# Reshaping a nanobody against a RelE/ParE family toxin

An aspartate sat beside an arginine in a loop near the target's N terminus, offering a binder opposite charges side by side. The target was a type II toxin-antitoxin system RelE/ParE family toxin from Hymenobacter, and the binder was a nanobody. All structures and binding outcomes here are computer predictions, not measurements.

Target sequence: MPRFALSELDGLDRLPNVRFPIYKLETNGTCEYDQWRETIKAEGTYAAELKTLDTLILMHAQMQRLSPSKYKELSGGGDIKEFEFRSRNLRIYGFKLPGGPGQQGKVIFIGGHNDKTQQKHDIARMRRTKKEYYDSQSK

Starting nanobody: QVQLVETGGGLVQPGGSLRLSCTASGFTITNNYMTWYRQAPGKQRELVAVIGRSGNRTNYTDSVRGRFTISRDNTKNMVYLQMNSLKPEDTAVYYCNVEGNNSWGQGTQVTVSS

This is the structural model for those sequences.
């Protein structure tokens, strides 16, 4: 079973009026979301879109309303809801932390391109990882 | 090797205070939410407190709110739990962890009794 940990989304700790935390998932000491972000920035083509997505994610943590073109909850994930942040060419996927007393939040797993085949793969990976994460938490 | 070590537990009378420490080694905690959990005999481990990476965001389970204070010193790679106004129901083994991680150290025993 992988060793999981949650790191805080960059920029959240200084943001006013945050209503819930947004985390990034670490698996065995590495964060796939951060690695994906570095790939996007190094390639350059979608770097401006990624900066726009960063803003949307922070707005979401403040509970500012986002249109379905920018944020959706996914269907078919069972009791623990999943989500995606959206831009023209990019998707960012994750799942909710079910809240206990005094704690709720969302976990970002990875990003990818807006391509139907890639999206199916990314969602399947996210769902598998979500199951592994929650299986690890029940022990 | 990644490790979290809890210290500072002990025997204390009701109404007393203790300060728990958690030292991380083999990794840095600067980007992680850190937690304290506790487990009393025969009970499930329960969340006590959580703290965000800068220390600006904290939360507590209802039974300890106002009595316990979580804090951190990122330069020392440490997390603390100040426990005031201790009650017998606070008796438990206390564990420090990184949010989302399922590996637990030995913990530190806190016993509150007359």
């Amino acid at each position: 079973m992988p060793r999981f940990a949650l790191s805080e989304l960059d920029g959240l700790d200084r943001l006013p009026n945050v209503r819930f935390p947004i985390y990034k998932l670490e698996t065995n000491g590495t964060c796939e979301y951060d690695q994906w972000r570095e790939t996007i920035k190094a390639e350059g083509t979608y770097a401006a879109e990624l900066k726009t997505l960063d803003t949307l994610i922070l707005m979401h943590a403040q509970m500012q309303r986002l249109s379905p073109s920018k944020y959706k909850e996914l269907s078919g994930g069972g009791d623990i809801k999943e989500f995606e942040f959206r831009s023209r060419n990019l998707r960012i996927y994750g799942f909710k932390l079910p809240g206990g007393p005094g704690q709720q939040g969302k976990v970002i797993f990875i990003g990818g391109h807006n391509d139907k085949t890639q999206q199916k793969h990314d969602i399947a990976r996210m769902r598998r990882t979500k199951k592994e994460y929650y299986d690890s938490q029940s022990k | 090797q990644v490790q979290l070590v809890e210290t500072g537990g002990g025997l204390v009378q009701p109404g007393g205070s203790l300060r728990l420490s958690c030292t991380a080694s083999g990794f840095t905690i600067t980007n992680n939410y850190m937690t304290w959990y506790r487990q009393a005999p025969g009970k499930q481990r329960e969340l006590v407190a959580v703290i965000g990476r800068s220390g600006n965001r904290t939360n507590y389970t209802d039974s300890v709110r106002g009595r316990f204070t979580i804090s951190r010193d990122n330069t020392k790679n440490m997390v603390y739990l100040q426990m005031n106004s201790l009650k017998p129901e606070d008796t438990a083994v206390y564990y420090c962890n990184v949010e989302g991680n399922n590996s637990w150290g030995q913990g530190t025993q806190v016993t509150v009794s007359s």

At the start, the nanobody's CDR2 faced that aspartate, target D13, while CDR1 and CDR3 made backbone hydrogen bonds along target residues F4 to E8. Each mutant was built on the running best, initially this starting design.

## N31V + R57Y

Binder N31 paired backbone to backbone with target E8, and binder R57 hydrogen-bonded to the backbone of target L12, D13 and L15. In the prediction, the mutant seemed to bind far less strongly than the running best. No reliable pose emerged, but tyrosine probably could not replace arginine's spread of hydrogen-bond donors.

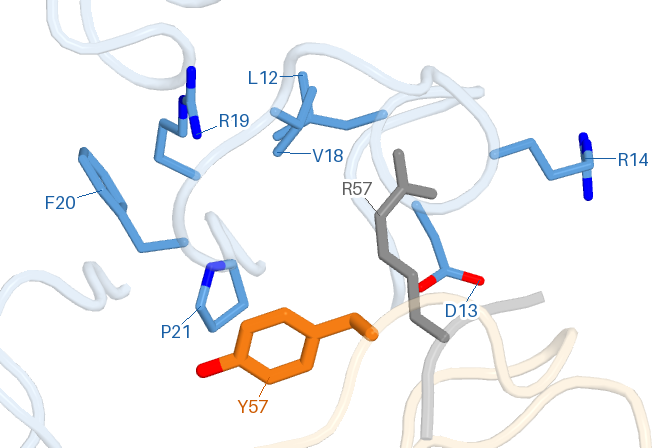
R57Y near target L12, D13 and V18, with the old side chain gray, the new one orange and target residues blue. Here and below, any dashes link polar atoms that lie close in one sampled model; the text counts only contacts that most of the models share.

## N56R + E99L

Binder N56 grazed target D13; binder E99 lay against target L6 and Y23 and hydrogen-bonded to Q103 and the L6 backbone. The predicted interface was likely better than that of the running best, and both mutations were kept.

R56 formed a salt bridge with target D13, despite lying close to R14. L99 retained the backbone bond and packing, plausibly suiting those hydrophobic neighbors better than a carboxylate. Either mutation could explain the gain.

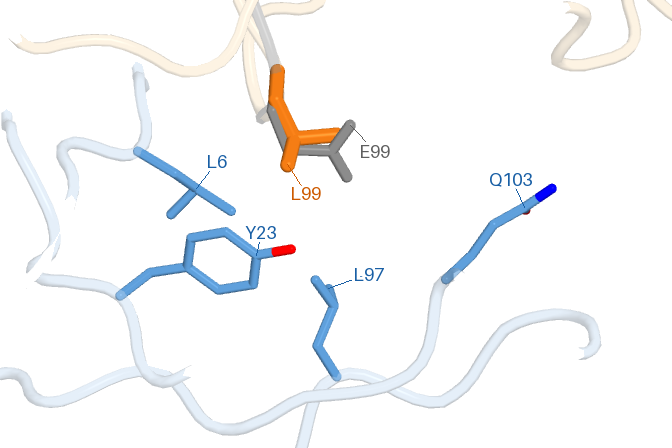
E99L beside target L6, Y23 and Q103.

## N32S + R56E

Binder N32 hydrogen-bonded to target E26 and the L6 backbone, while binder R56 paired with target D13. This pair was predicted to underperform the running best by a wide margin. Both new residues made only glancing contact. Serine was probably too short, and glutamate may have been repelled by target D13.

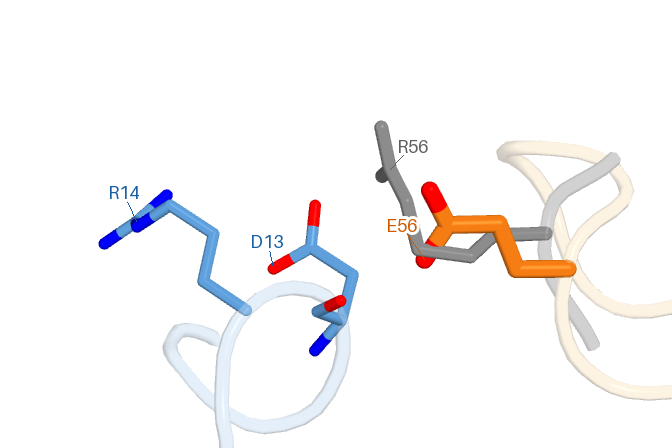
R56E beside target D13 and R14.

## R57H + G100M + N101M

Binder R57 held the target's D13 loop, while G100 and N101 bonded to target Q137 and the F4 backbone, respectively. Modelled binding seemed far weaker than for the running best. With no dependable pose, lost arginine bonds could not be separated from possible crowding by the methionines.

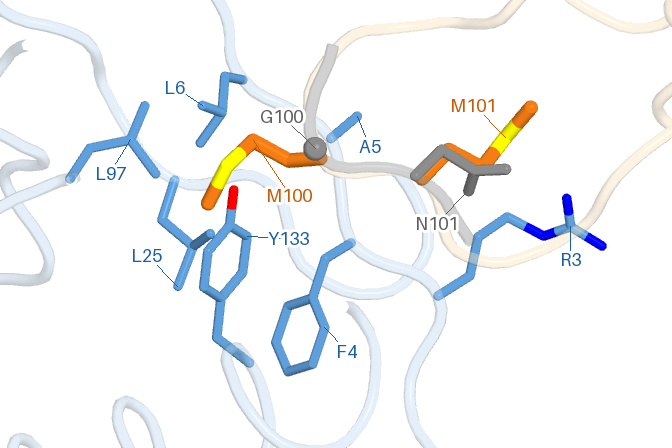
G100M + N101M overlaid on the earlier design's pose, near target F4, L6 and Y133.

## N31T + G52L + S54H

Binder N31 bonded to the backbone of target E8, binder G52 brushed that residue, and binder S54 hydrogen-bonded to target D13. The computed interface was likely far worse than that of the running best. The nanobody's placement was uncertain; larger CDR2 side chains may simply not have fitted.

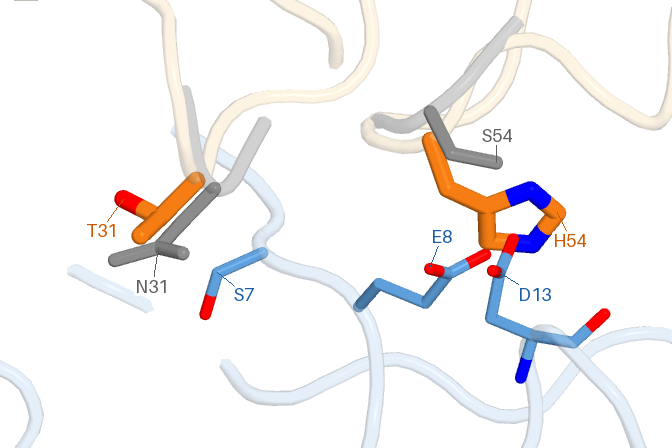
N31T + S54H overlaid on the earlier design's pose, near target S7, E8 and D13.

## N59D + L99A + N102V

Binder N59 and N102 bonded to the backbones of target G102 and S136, respectively, and binder L99 rested on target L6 and Y23. The set fell far behind the running best in predicted binding and gave no trustworthy pose. Trimming leucine to alanine may have cost hydrophobic contact, though the asparagines could also have mattered.

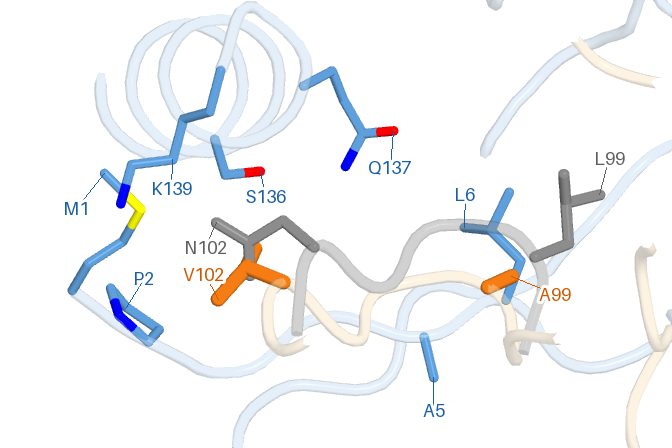
L99A + N102V overlaid on the earlier design's pose, near target P2, L6 and S136.

## R56E + L99F

Binder R56 made the salt bridge to target D13, and binder L99 covered target L6 and Y23. The mutant was predicted to bind far less strongly than the running best. The nanobody adopted a different pose, with F99 against target Q35, W36, I110 and G111, and E56 without a stable partner. Charge repulsion or the bulky ring may have disfavored the original site.

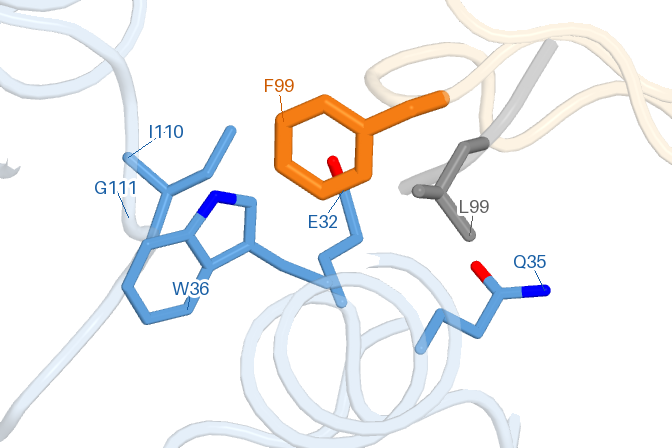
L99F near target Q35, W36 and I110, with the old binder overlaid on the new pose.

## R57L + V98F

Binder R57 bonded to the target's D13 loop and leaned on V18, while binder V98 touched target A5. The modelled interface was likely far poorer than that of the running best. No convincing pose was found. Leucine's side chain offered no hydrogen bonds, and phenylalanine may have been too large.

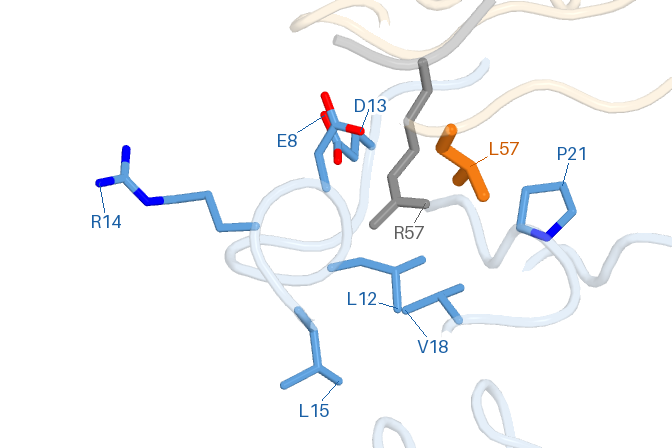
R57L near target L12, D13, L15 and V18.

## N32S + Y33L + R57A

Binder N32 bonded to target L6 and E26, binder Y33 contacted target E8 and Y23, and binder R57 held the D13 loop. Together the mutations greatly underperformed the running best in the prediction.

L33 still lay against target S7, E8 and Y23, but S32 and A57 made little or no contact. Binder N31, S54 and R56 also lost bonds, suggesting that the shorter side chains loosened their neighbors too.

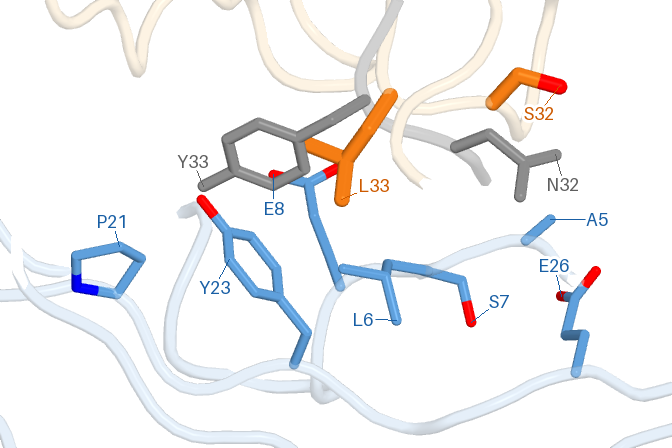
N32S + Y33L near target S7, E8, Y23 and E26.

## R53N + R57T

Binder R53 formed salt bridges with target E8 and D10, and binder R57 reached the backbone around target D13. Computed binding seemed far weaker than for the running best, and the pose was unresolved. Every mutant replacing R57 had fared similarly, pointing to that arginine, although it was never changed alone.

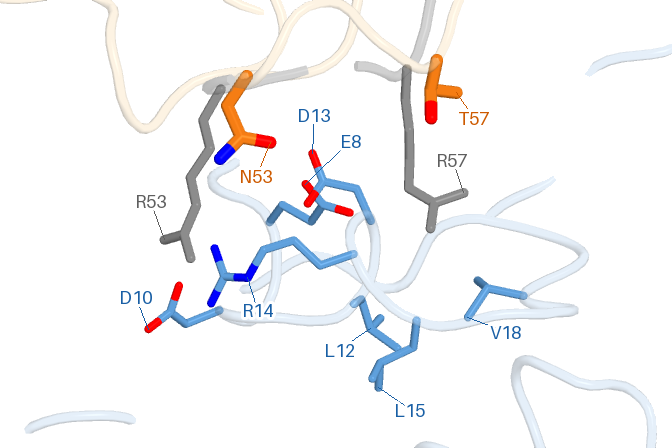
R53N + R57T near target E8, D10 and D13.

## N32Y + Y33E + G52S

Binder N32 bonded to target L6 and E26, binder Y33 bonded to target E8 and touched Y23, and binder G52 skimmed target E8. The predicted interface was likely better than that of the running best, so all three mutations were carried forward.

Y32 lay across target S7 and E26, keeping a bond to E26. E33 hydrogen-bonded to target Y23 but sat near the like charge of E8. S52 made little contact, and binder R56 lost its salt bridge. The added aromatic surface at position 32 may have outweighed these costs.

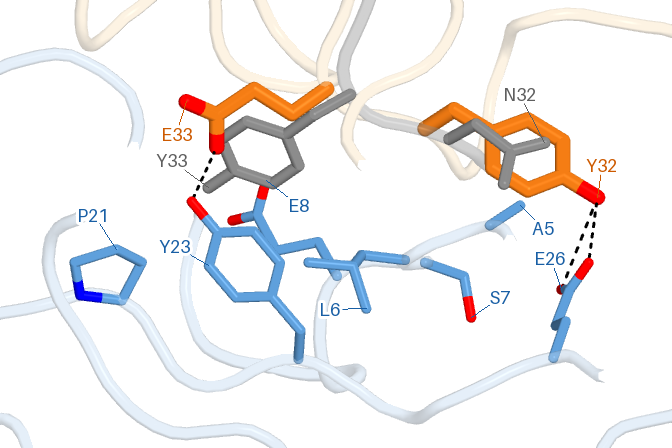
N32Y + Y33E near target S7, E8, Y23 and E26.

## R56G + L99I

Binder R56 now bonded to the backbone of target D13, and binder L99 still met target L6 and Y23. This pair was predicted to underperform the running best. I99 kept leucine's contacts, but G56 had no lasting partner, and binder N101 lost its bonds to target F4. Either the missing side chain or a CDR3 shift around isoleucine could have been responsible.

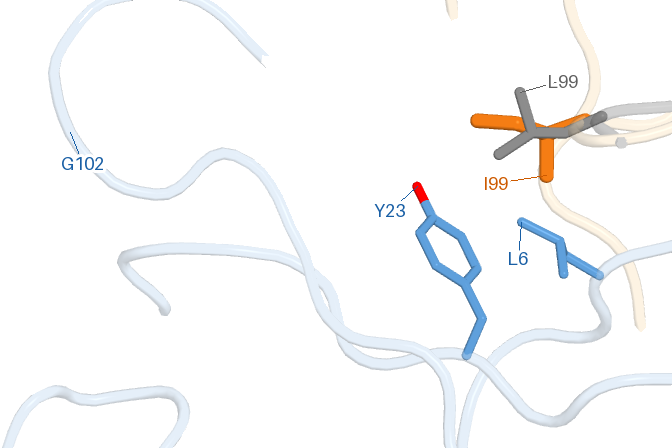
L99I beside target L6, Y23 and G102.

## Y32K + L99E

Binder Y32 covered target S7 and E26, and binder L99 sat against target L6 and Y23. In the model, the mutant seemed to bind about as strongly as the running best, which stayed in place.

K32 formed a salt bridge with target E26, while E99 kept the backbone bond to target L6 and touched L97. Both mutations may have been tolerated, or a gain may have masked a loss.

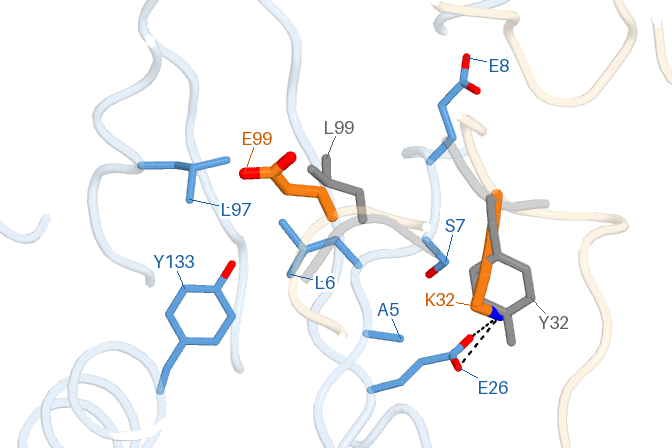
Y32K + L99E near target L6, S7, E26 and L97.

## N31K + R53G

Binder N31 paired with the backbone of target E8; binder R53 contacted target E8 and D13 and made a salt bridge with D10. The computed interface was likely better than that of the running best, and both mutations were adopted.

K31 kept the backbone pairing, added contact with target S7 and formed a salt bridge with E26. G53 still bonded to target E8 through its own backbone. The arginine side chain thus appeared dispensable, at least alongside the new lysine.

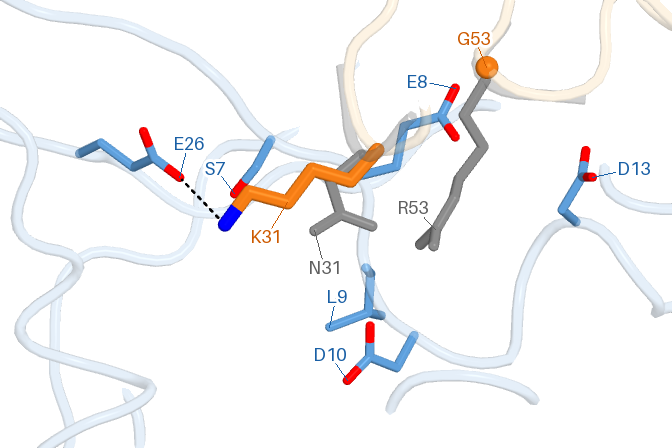
N31K + R53G near target S7, E8, D10 and E26.

## Y32S + N59I + N102F

Binder Y32 lay on target L6, S7 and E26, and binder N59 grazed target P101 and G102. Binder N102 bonded to the backbone of target P2 and F4. The set trailed the running best in predicted binding.

S32 and I59 made little or no contact, while F102 rested on target R3 and A5 without asparagine's bonds. Binder K31 also lost its salt bridge, so tyrosine may have helped position it.

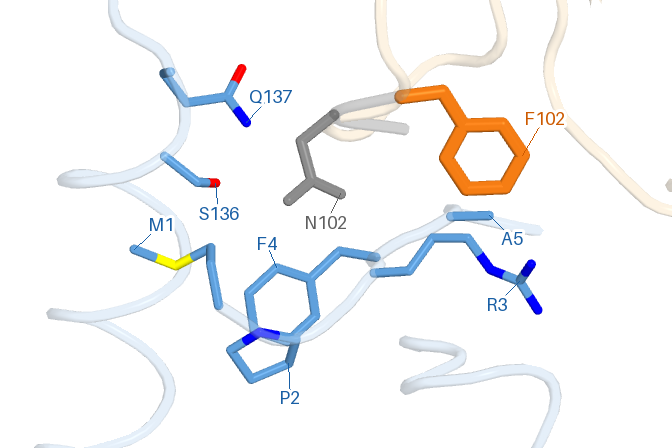
N102F near target P2, R3, F4 and A5.

## K31V + N59E

Binder K31 engaged target S7, E8 and E26, whereas binder N59 only brushed target P101 and G102. Predicted binding seemed weaker than for the running best. V31 retained just the backbone bond to target E8, and E59 touched target G102. Losing the lysine's salt bridge was a plausible cause, though binder N102 also lost its bonds to target P2 and F4.

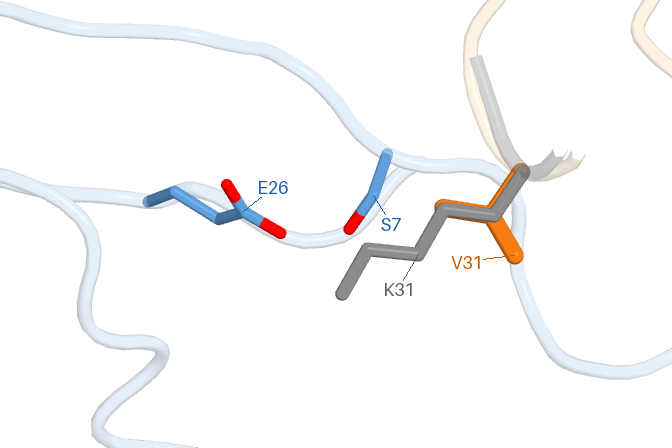
K31V beside target S7 and E26.

## E33G + R56Y + N101G

Binder E33 bonded to target Y23 close to the negative E8, while binder R56 and N101 bonded to the backbones of target D13 and F4, respectively. The modelled interface was likely better than that of the running best, and all three mutations were kept.

Y56 lay against target D13 and R14, both glycines made only light contact, and binder S52 and R57 gained bonds to D13. Removing E33 may have relieved repulsion, and a neutral ring may have suited the loop's mixed charges; neither effect was isolated.

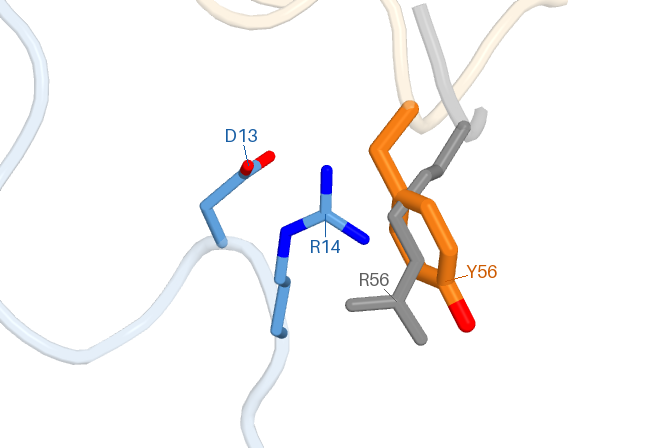
R56Y beside target D13 and R14.

## The resulting design

The best design overall carried N31K + N32Y + Y33G + G52S + R53G + N56Y + E99L + N101G and was predicted to bind far better than the starting nanobody, with a confidently modelled interface.

Final sequence: QVQLVETGGGLVQPGGSLRLSCTASGFTITKYGMTWYRQAPGKQRELVAVISGSGYRTNYTDSVRGRFTISRDNTKNMVYLQMNSLKPEDTAVYYCNVLGGNSWGQGTQVTVSS

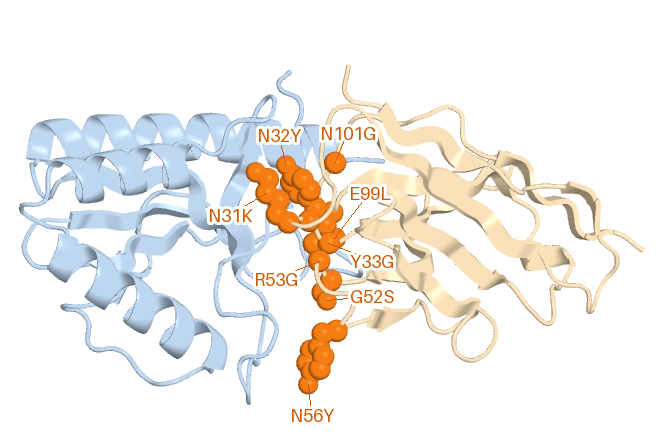
The whole final complex, with the target pale blue, the binder pale orange and side chains differing from the start as orange spheres.

## What this target wants from a binder

The predictions favored hydrogen bonds along the target's N-terminal backbone: binder position 31 with E8, position 99 with L6, and binder N102 with P2 and F4. Around this frame, they favored a long positive side chain at 31 and tyrosine at 32, both reaching target E26; lysine at 32 also appeared workable. Moderate hydrophobic residues, binder V98 and L99, covered target A5, L6 and Y23, although glutamate at 99 was tolerated alongside K32.

At the target's D13 loop, the favored binder had arginine at 57 to bond to the backbone, tyrosine at 56 against D13 and R14, and small hydrogen-bonding serines at 52 and 54. Glycine sufficed at 33, 53 and 101.

Because mutations always came in groups, each preference remained an inference. The predictions argued most consistently against replacing binder R57. They also disfavored mutants with serine at 32, valine at 31, glutamate at 56 facing target D13, hydrophobic replacements for N102, or phenylalanine at 98 or 99.